# A helical minibinder against the thioesterase YbgC

The target is YbgC, an acyl-CoA thioester hydrolase from Shigella flexneri, and the binder is a helical miniprotein of 91 residues.

Target sequence: MNTTLFRWPVRVYYEDTDAGGVVYHASYVAFYERARTEMLRHHHFSQQALMAERVAFVVRKMTVEYYAPARLDDMLEIQTEITSMRGTSLVFTQRIVNAENTLLNEAEVLVVCVDPLKMKPRALPKSIVAEFKQ

Starting binder: SKLKKKMKELEKVFTDKQKKTFKIFKDIIEAALKAFPGVSRDDVIDELMKRIKKVAEENPDWEFVDDLYELIDDLEDELEEREKEEKKKKQ

The two are predicted to dock like this:
């Protein structure tokens, strides 16, 4: 039930780090969000277009494993795939590797499709199911 | 059927309040499966979608709501498959 692995580059900037030049733990969550956004955009689902159709995704649950630190000026690759789909929800499996292809971080992210005006669950759009279920 | 088996397994984990809501969906789904092709797929799905939208507005348990939406998707897929088989028999 896995999609093709989507890859997205991220350069670590000062804003991503703490005083020691090591990526702050919450910055990884932001990197993962950027990669999911860009994966959807790559498949022609921009967040702005989805919002106009009353579709948004909210994170319901996220588990993150921190194996090794990323550092200032590292070039990271955020790897993303969809590993499960249900009536209103998707599971993304994501990983972060450095330029040496060392695994630094991994996450599982449960997102729920919502109506952004009501902030209540709604069905996944059929176009998204068709694009990623194959 | 796989859909009936799935509903039975899901019901085991629902609260008493959730079971009452679920029974409405279960009865509609089971009636549709029995009556098809004598009922419209679109009409059945439209009714279930109207009901689930209201449940989603009132129910804080998003996992329960997700389970109901998945069952509606499963029913839609089942009825679409049956429609395709009916068309093949007429060719």
């Amino acid at each position: 039930m896995n999609t093709t692995l989507f890859r997205w580059p991220v350069r670590v900037y000062y804003e991503d780090t703490d005083a020691g030049g090591v990526v702050y733990h919450a910055s990884y969550v932001a990197f993962y969000e950027r990669a999911r956004t860009e994966m959807l955009r790559h498949h022609h689902f921009s967040q702005q277009a989805l919002m106009a159709e009353r579709v948004a995704f909210v994170v319901r649950k996220m588990t993150v494993e921190y194996y090794a630190p990323a550092r200032l000026d590292d070039m990271l690759e955020i790897q993303t795939e969809i590993t499960s789909m249900r009536g209103t929800s998707l599971v993304f499996t994501q990983r972060i590797v450095n330029a040496e292809n060392t695994l630094l971080n991994e996450a599982e992210v449960l997102v729920v499709c919502v109506d952004p005006l009501k902030m209540k669950p709604r069905a996944l759009p059929k176009s998204i199911v068709a694009e990623f279920k194959q | 059927s796989k859909l009936k088996k799935k509903m039975k397994e899901l019901e085991k984990v629902f609260t008493d309040k959730q079971k009452k809501t679920f029974k409405i969906f279960k009865d509609i789904i089971e009636a549709a499966l029995k009556a098809f092709p004598g009922v419209s797929r679109d009409d059945v799905i439209d009714e279930l979608m109207k009901r689930i939208k209201k449940v989603a507005e009132e129910n804080p348990d998003w996992e329960f709501v997700d389970d109901l939406y998945e069952l509606i998707d499963d029913l839609e897929d089942e009825l679409e498959e049956r429609e395709k088989e009916e068309k093949k028999k007429k060719q």

The site combines a nonpolar strand surface (Val58, Val112, Val114 and Pro121) with a loop running from Arg86 to Thr88. Other basic residues, including Arg60, Lys118 and Lys126, add positive charge. The starting binder meets this surface mainly through helix 4.

All structures and binding effects described here come from computation rather than experiment. Each trial modifies the parent sequence, meaning the best design so far, and is compared with it.

## Trial 1: K17R, A32F, R41P and E63P

With K17R, A32F, R41P and E63P, the design greatly underperforms the starting sequence in silico and has no reliable placement on the target. Of the binder residues replaced, only Glu63 makes a steady contact, a salt bridge to target Arg60. Proline lacks a backbone amide hydrogen, so introducing it into helices 3 and 4 may also disturb the fold.

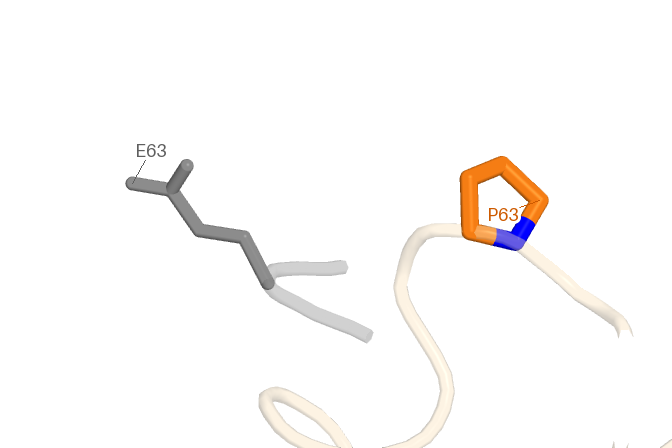
E63P, with the old binder laid onto the new pose and no target residue close enough to draw; close-ups show old side chains in gray, new ones in orange and target residues in blue. Here and below, any dashes link polar atoms that lie close in one sampled model; the text goes by what most predictions agree on, which may be fewer bonds.

## Trial 2: E63P

E63P alone is predicted to destabilize the complex severely, again leaving the binding mode unresolved. This substitution is enough to account for the previous result. It removes the carboxylate that pairs with target Arg60 and constrains the backbone beside binder Trp62, and either effect could contribute.

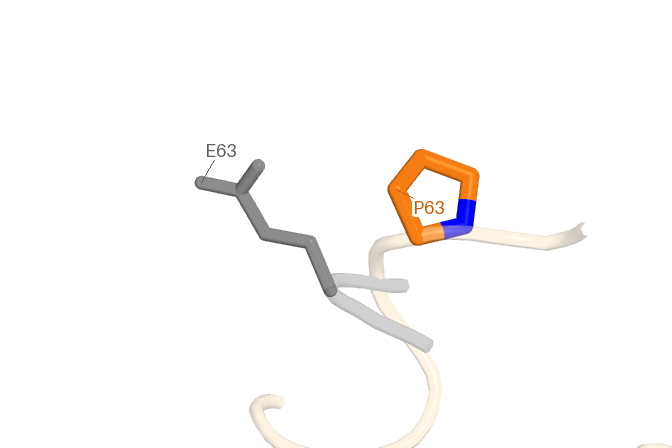
E63P, with the old binder laid onto the new pose and no target residue within drawing range.

## Trial 3: A56W, W62M, D67Y and E70Q

Together, A56W, W62M, D67Y and E70Q make binding far less likely, by the model, which finds no convincing complex. In the parent sequence, Trp62 rests on target Val58, Val112, Val114 and Pro121, while Ala56 grazes Lys120 and Pro121. Binder Asp67 and Glu70 both meet target Arg86. Methionine offers less nonpolar surface than an indole, and the arginine loses acidic neighbors, but these possible costs cannot be separated.

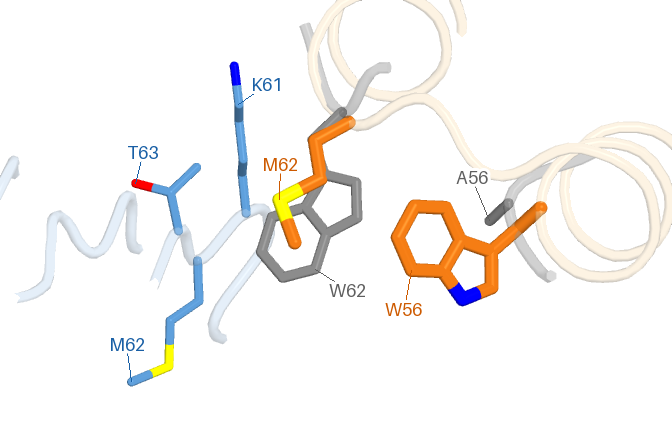
W62M and A56W, with the old binder laid onto the new pose, beside target Lys61, Met62 and Thr63.

## Trial 4: A56Q, W62Y, V65W and D66T

The variant carrying A56Q, W62Y, V65W and D66T scores far below the parent sequence, and its position is uncertain. Binder Asp66 normally forms a salt bridge with target Arg86 and hydrogen bonds with the Gly87 and Thr88 backbone and the Thr88 side chain. Neutral threonine is unlikely to reproduce that arrangement. A smaller ring at binder position 62 and a bulky one at 65 may also spoil the fit around target Pro121.

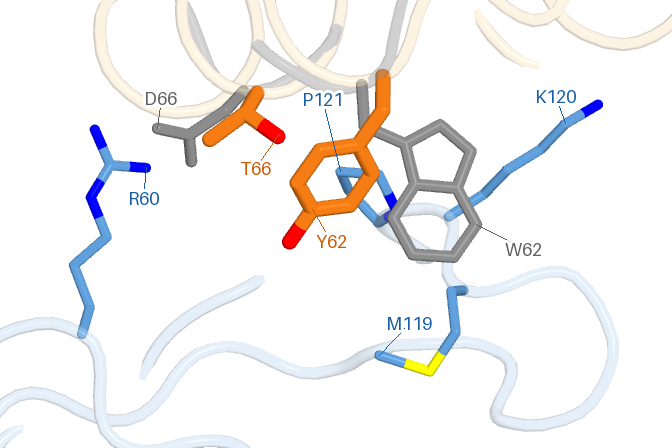
W62Y and D66T, with the old binder laid onto the new pose, beside target Arg60, Met119, Lys120 and Pro121.

## Trial 5: K4E, F36K, I45M and E57D

The combination of K4E, F36K, I45M and E57D is expected to help, and the variant becomes the parent sequence. Binder Asp57, one methylene shorter than glutamate, keeps both the packing and the salt bridge with target Lys118. The other substituted positions have no lasting target contact before or after, so the contacts do not explain the gain.

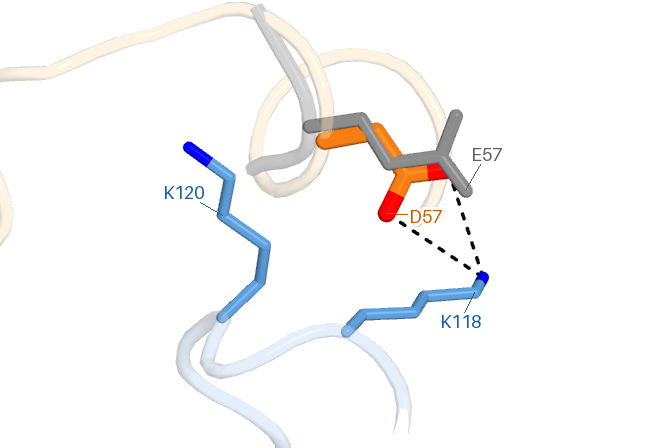
E57D beside target Lys118 and Lys120.

## Trial 6: A56E, W62L and D66N

A56E, W62L and D66N are together expected to hurt badly, and no well-defined complex emerges. Leucine is hydrophobic but probably cannot span the surface covered by binder Trp62, which now includes target Arg60. Asparagine preserves the size of binder Asp66 without the charge that complements target Arg86. Even these mild-looking changes may be costly, although A56E could share responsibility.

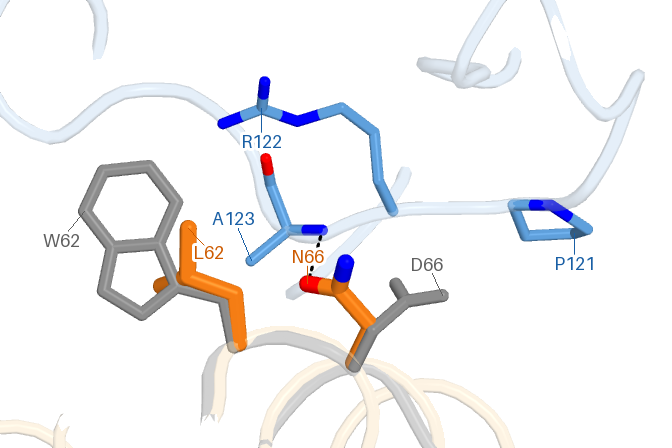
D66N and W62L, with the old binder laid onto the new pose, beside target Pro121, Arg122 and Ala123.

## Trial 7: D57W

The single substitution D57W underperforms the parent sequence in silico. It removes the acid that pairs with target Lys118, and the binder can no longer be placed with confidence. The effect belongs to position 57, but this trial cannot distinguish lost charge from added aromatic bulk.

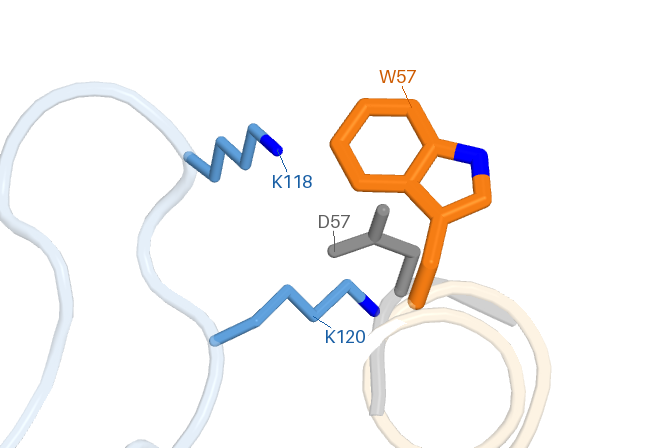
D57W beside target Lys118 and Lys120.

## Trial 8: T15S, I52A and V65I

T15S, I52A and V65I are jointly predicted to stabilize the complex, and all are carried forward. Binder Ile65 lies against target Pro121 as valine did, and its extra carbon might improve the fit. Binder positions 15 and 52 stay off the interface, while Lys53 now approaches the like-charged target Lys118. No single substitution can be credited.

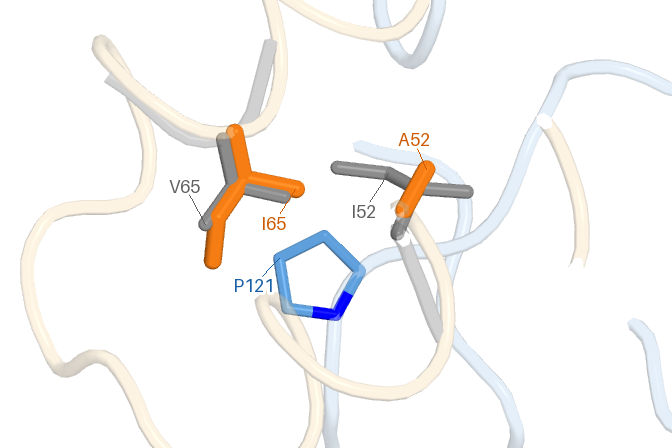
V65I and I52A with target Pro121.

## Trial 9: A56Q, I65Y, D66Y and D77Q

Introducing A56Q, I65Y, D66Y and D77Q leaves the design much less likely to bind, by the model, with no dependable pose. Large aromatic rings replace both the compact side chain on target Pro121 and the carboxylate that grips the Arg86 loop. D77Q also removes the charge paired with target Lys133. Crowding and weaker electrostatic attraction are both plausible causes.

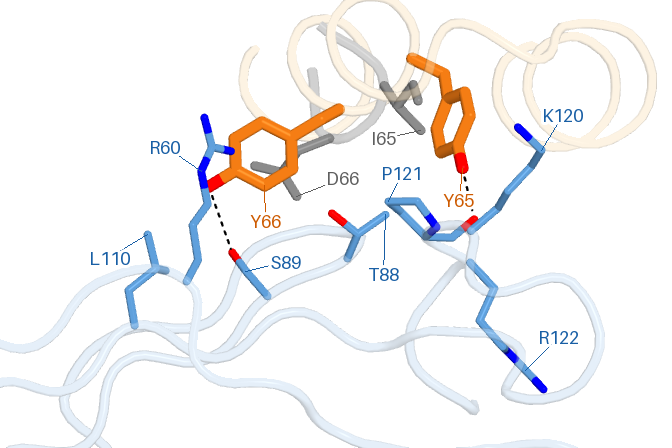
D66Y and I65Y among target residues including Arg60, Thr88, Ser89 and Pro121.

## Trial 10: D42E, M45E, D57E and I65V

With D42E, M45E, D57E and I65V, the design scores about level with the parent sequence, which is retained. Binder Glu57 lies against target Lys118 and keeps the salt bridge, Val65 still meets target Pro121, and Ala56 settles onto that proline too. Binder positions 42 and 45 remain without steady partners. Either acid therefore appears acceptable at 57, as does valine or isoleucine at 65.

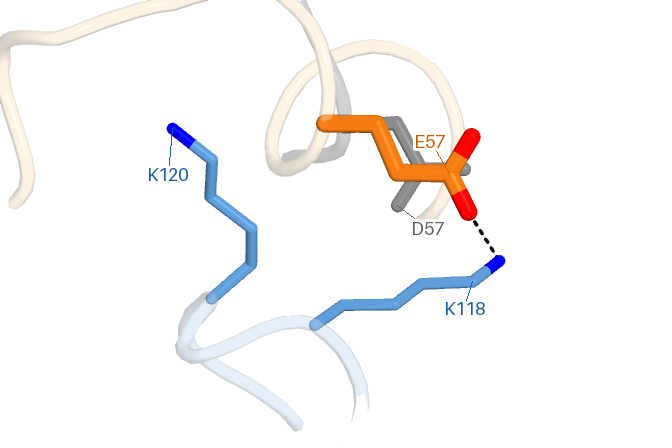
D57E beside target Lys118 and Lys120.

## Trial 11: A32Y, E70Q and D73T

A32Y, E70Q and D73T leave predicted binding essentially unchanged and are not kept. Binder Gln70 preserves the packing against target Arg86 and the hydrogen bond to the Gly87 backbone, suggesting that charge is dispensable here. Binder Tyr32 and Thr73 make no persistent target contact. Elsewhere, binder Glu63 regains its salt bridge to target Arg60, while Asp66 loses its hydrogen bond to target Gly87; these shifts may cancel.

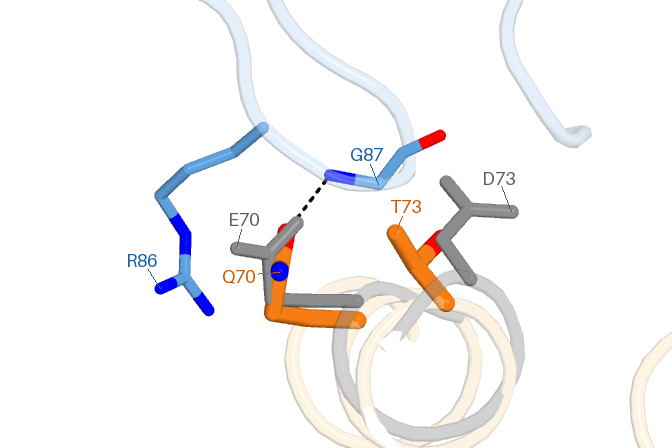
E70Q and D73T beside target Arg86 and Gly87.

## Trial 12: K53W, I65M and D73N

The set K53W, I65M and D73N is predicted to destabilize the complex sharply, leaving no clear binding mode. Replacing binder Lys53 removes a positive charge near target Lys118, but any benefit is outweighed. Tryptophan may be too large there, or flexible methionine may suit target Pro121 less well than a branched side chain. Binder Asp73 only brushes target Gly87 and seems a less likely cause.

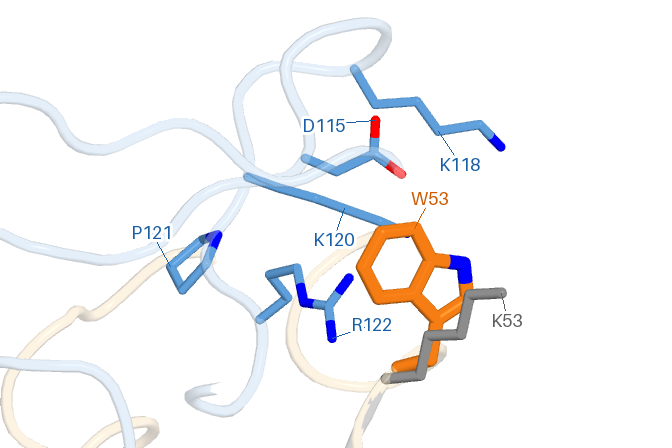
K53W among target Asp115, Lys118, Lys120, Pro121 and Arg122.

## Trial 13: K53E, W62L, Y69A and D73Y

A design with K53E, W62L, Y69A and D73Y scores far below the parent sequence and cannot be reliably positioned. Glutamate at binder position 53 could in principle complement target Lys118, but the binder also gives up key aromatic surface. Its Trp62 covers the target's valine patch, and its Tyr69 lies across target Gly87, Thr88, Arg122 and Ala123. Losing these rings probably dominates.

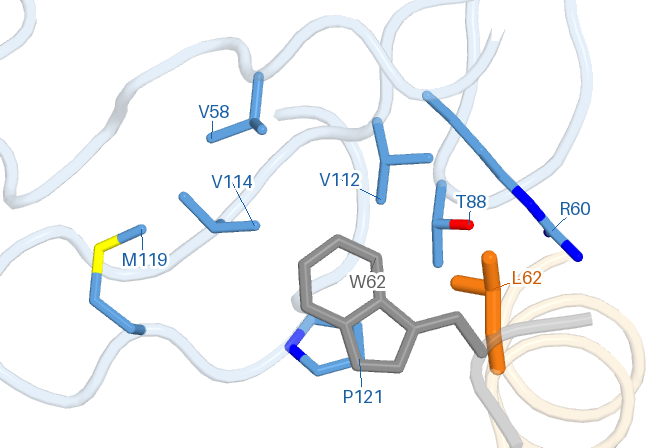
W62L among target residues including Val58, Arg60, Val112, Val114 and Pro121.

## Trial 14: D42S

D42S slightly outperforms the parent sequence in silico and is carried forward. Neither aspartate nor serine at this helix 3 position holds a contact with the target, so the interface offers no explanation for the small gain.

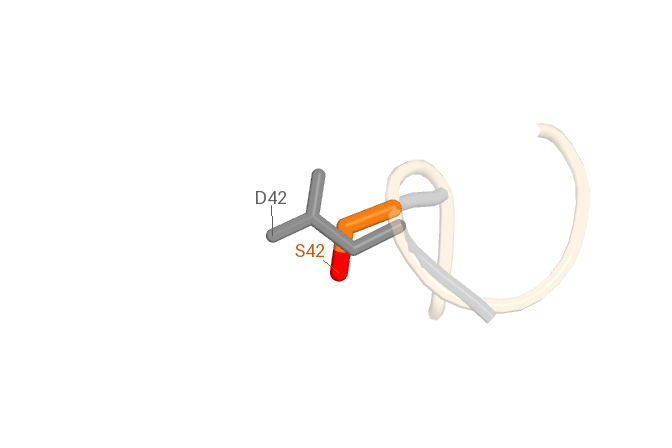
D42S, with no target residue close enough to draw.

## Trial 15: K20E, D57K, D67I and D73S

Together, K20E, D57K, D67I and D73S are expected neither to help nor to hurt appreciably, and the parent sequence stands. Binder Lys57 puts a like charge beside target Lys118, and Ile67 only skims target Arg86. Binder Glu63 and Glu70 form salt bridges to that arginine instead, perhaps compensating, although Glu70 loses its packing and its hydrogen bond to target Gly87. Binder Glu20 and Ser73 have no steady partners. Tolerance of lysine at 57 suggests that D57W suffers more from bulk or hydrophobicity than from lost charge.

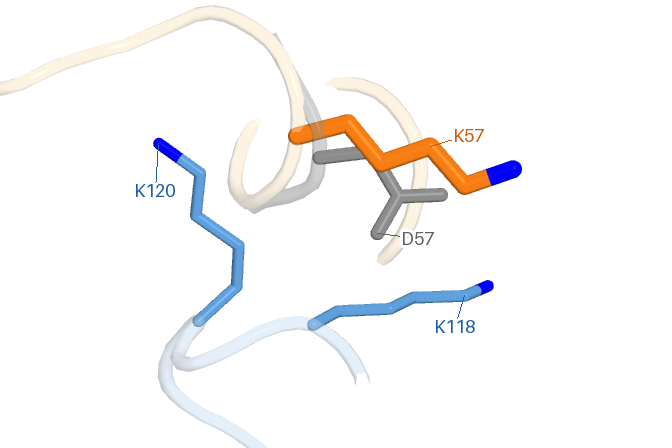
D57K beside target Lys118 and Lys120.

## The resulting design

The best design, from trial 14, is: SKLEKKMKELEKVFSDKQKKTFKIFKDIIEAALKAKPGVSRSDVMDELMKRAKKVADENPDWEFIDDLYELIDDLEDELEEREKEEKKKKQ

It carries K4E, T15S, F36K, D42S, I45M, I52A, E57D and V65I. It far outperforms the start in silico, with moderate confidence in the predicted interface. Most of these substitutions make no steady target contact, so the gain may be partly indirect.

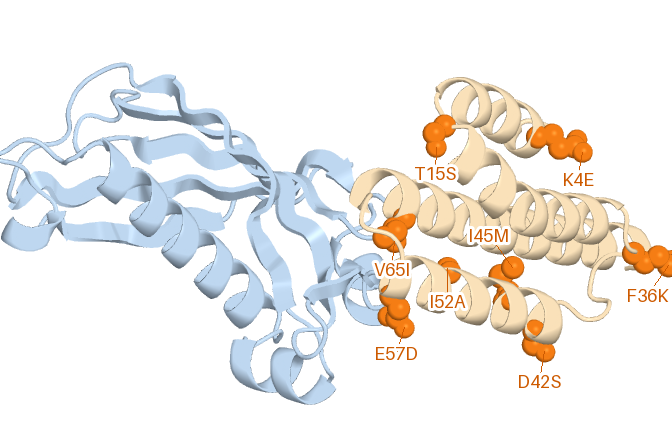
The final complex, with the target in pale blue, the binder in pale orange and side chains that differ from the start as orange spheres.

## What YbgC wants from a binder

The predictions favor a helix presenting Trp62 to the target's valine patch, valine or isoleucine at 65 to target Pro121, Asp66 to the target's Arg86 loop, and Tyr69 between that loop and target Arg122 and Ala123. Every departure from this pattern fares much worse, though always alongside other substitutions.

Around this core, binder Asp57, Asp67, Glu76 and Asp77 pair with target Lys118, Arg86, Lys126 and Lys133, respectively. The model tolerates loss of the acid at binder positions 57, 67 and 70 in some combinations. It disfavors proline at 63 and tryptophan at 57, each tested alone. Less directly, the predictions advise against shrinking the aromatics at 62 and 69, placing long or aromatic side chains at 65, or neutralizing Asp66.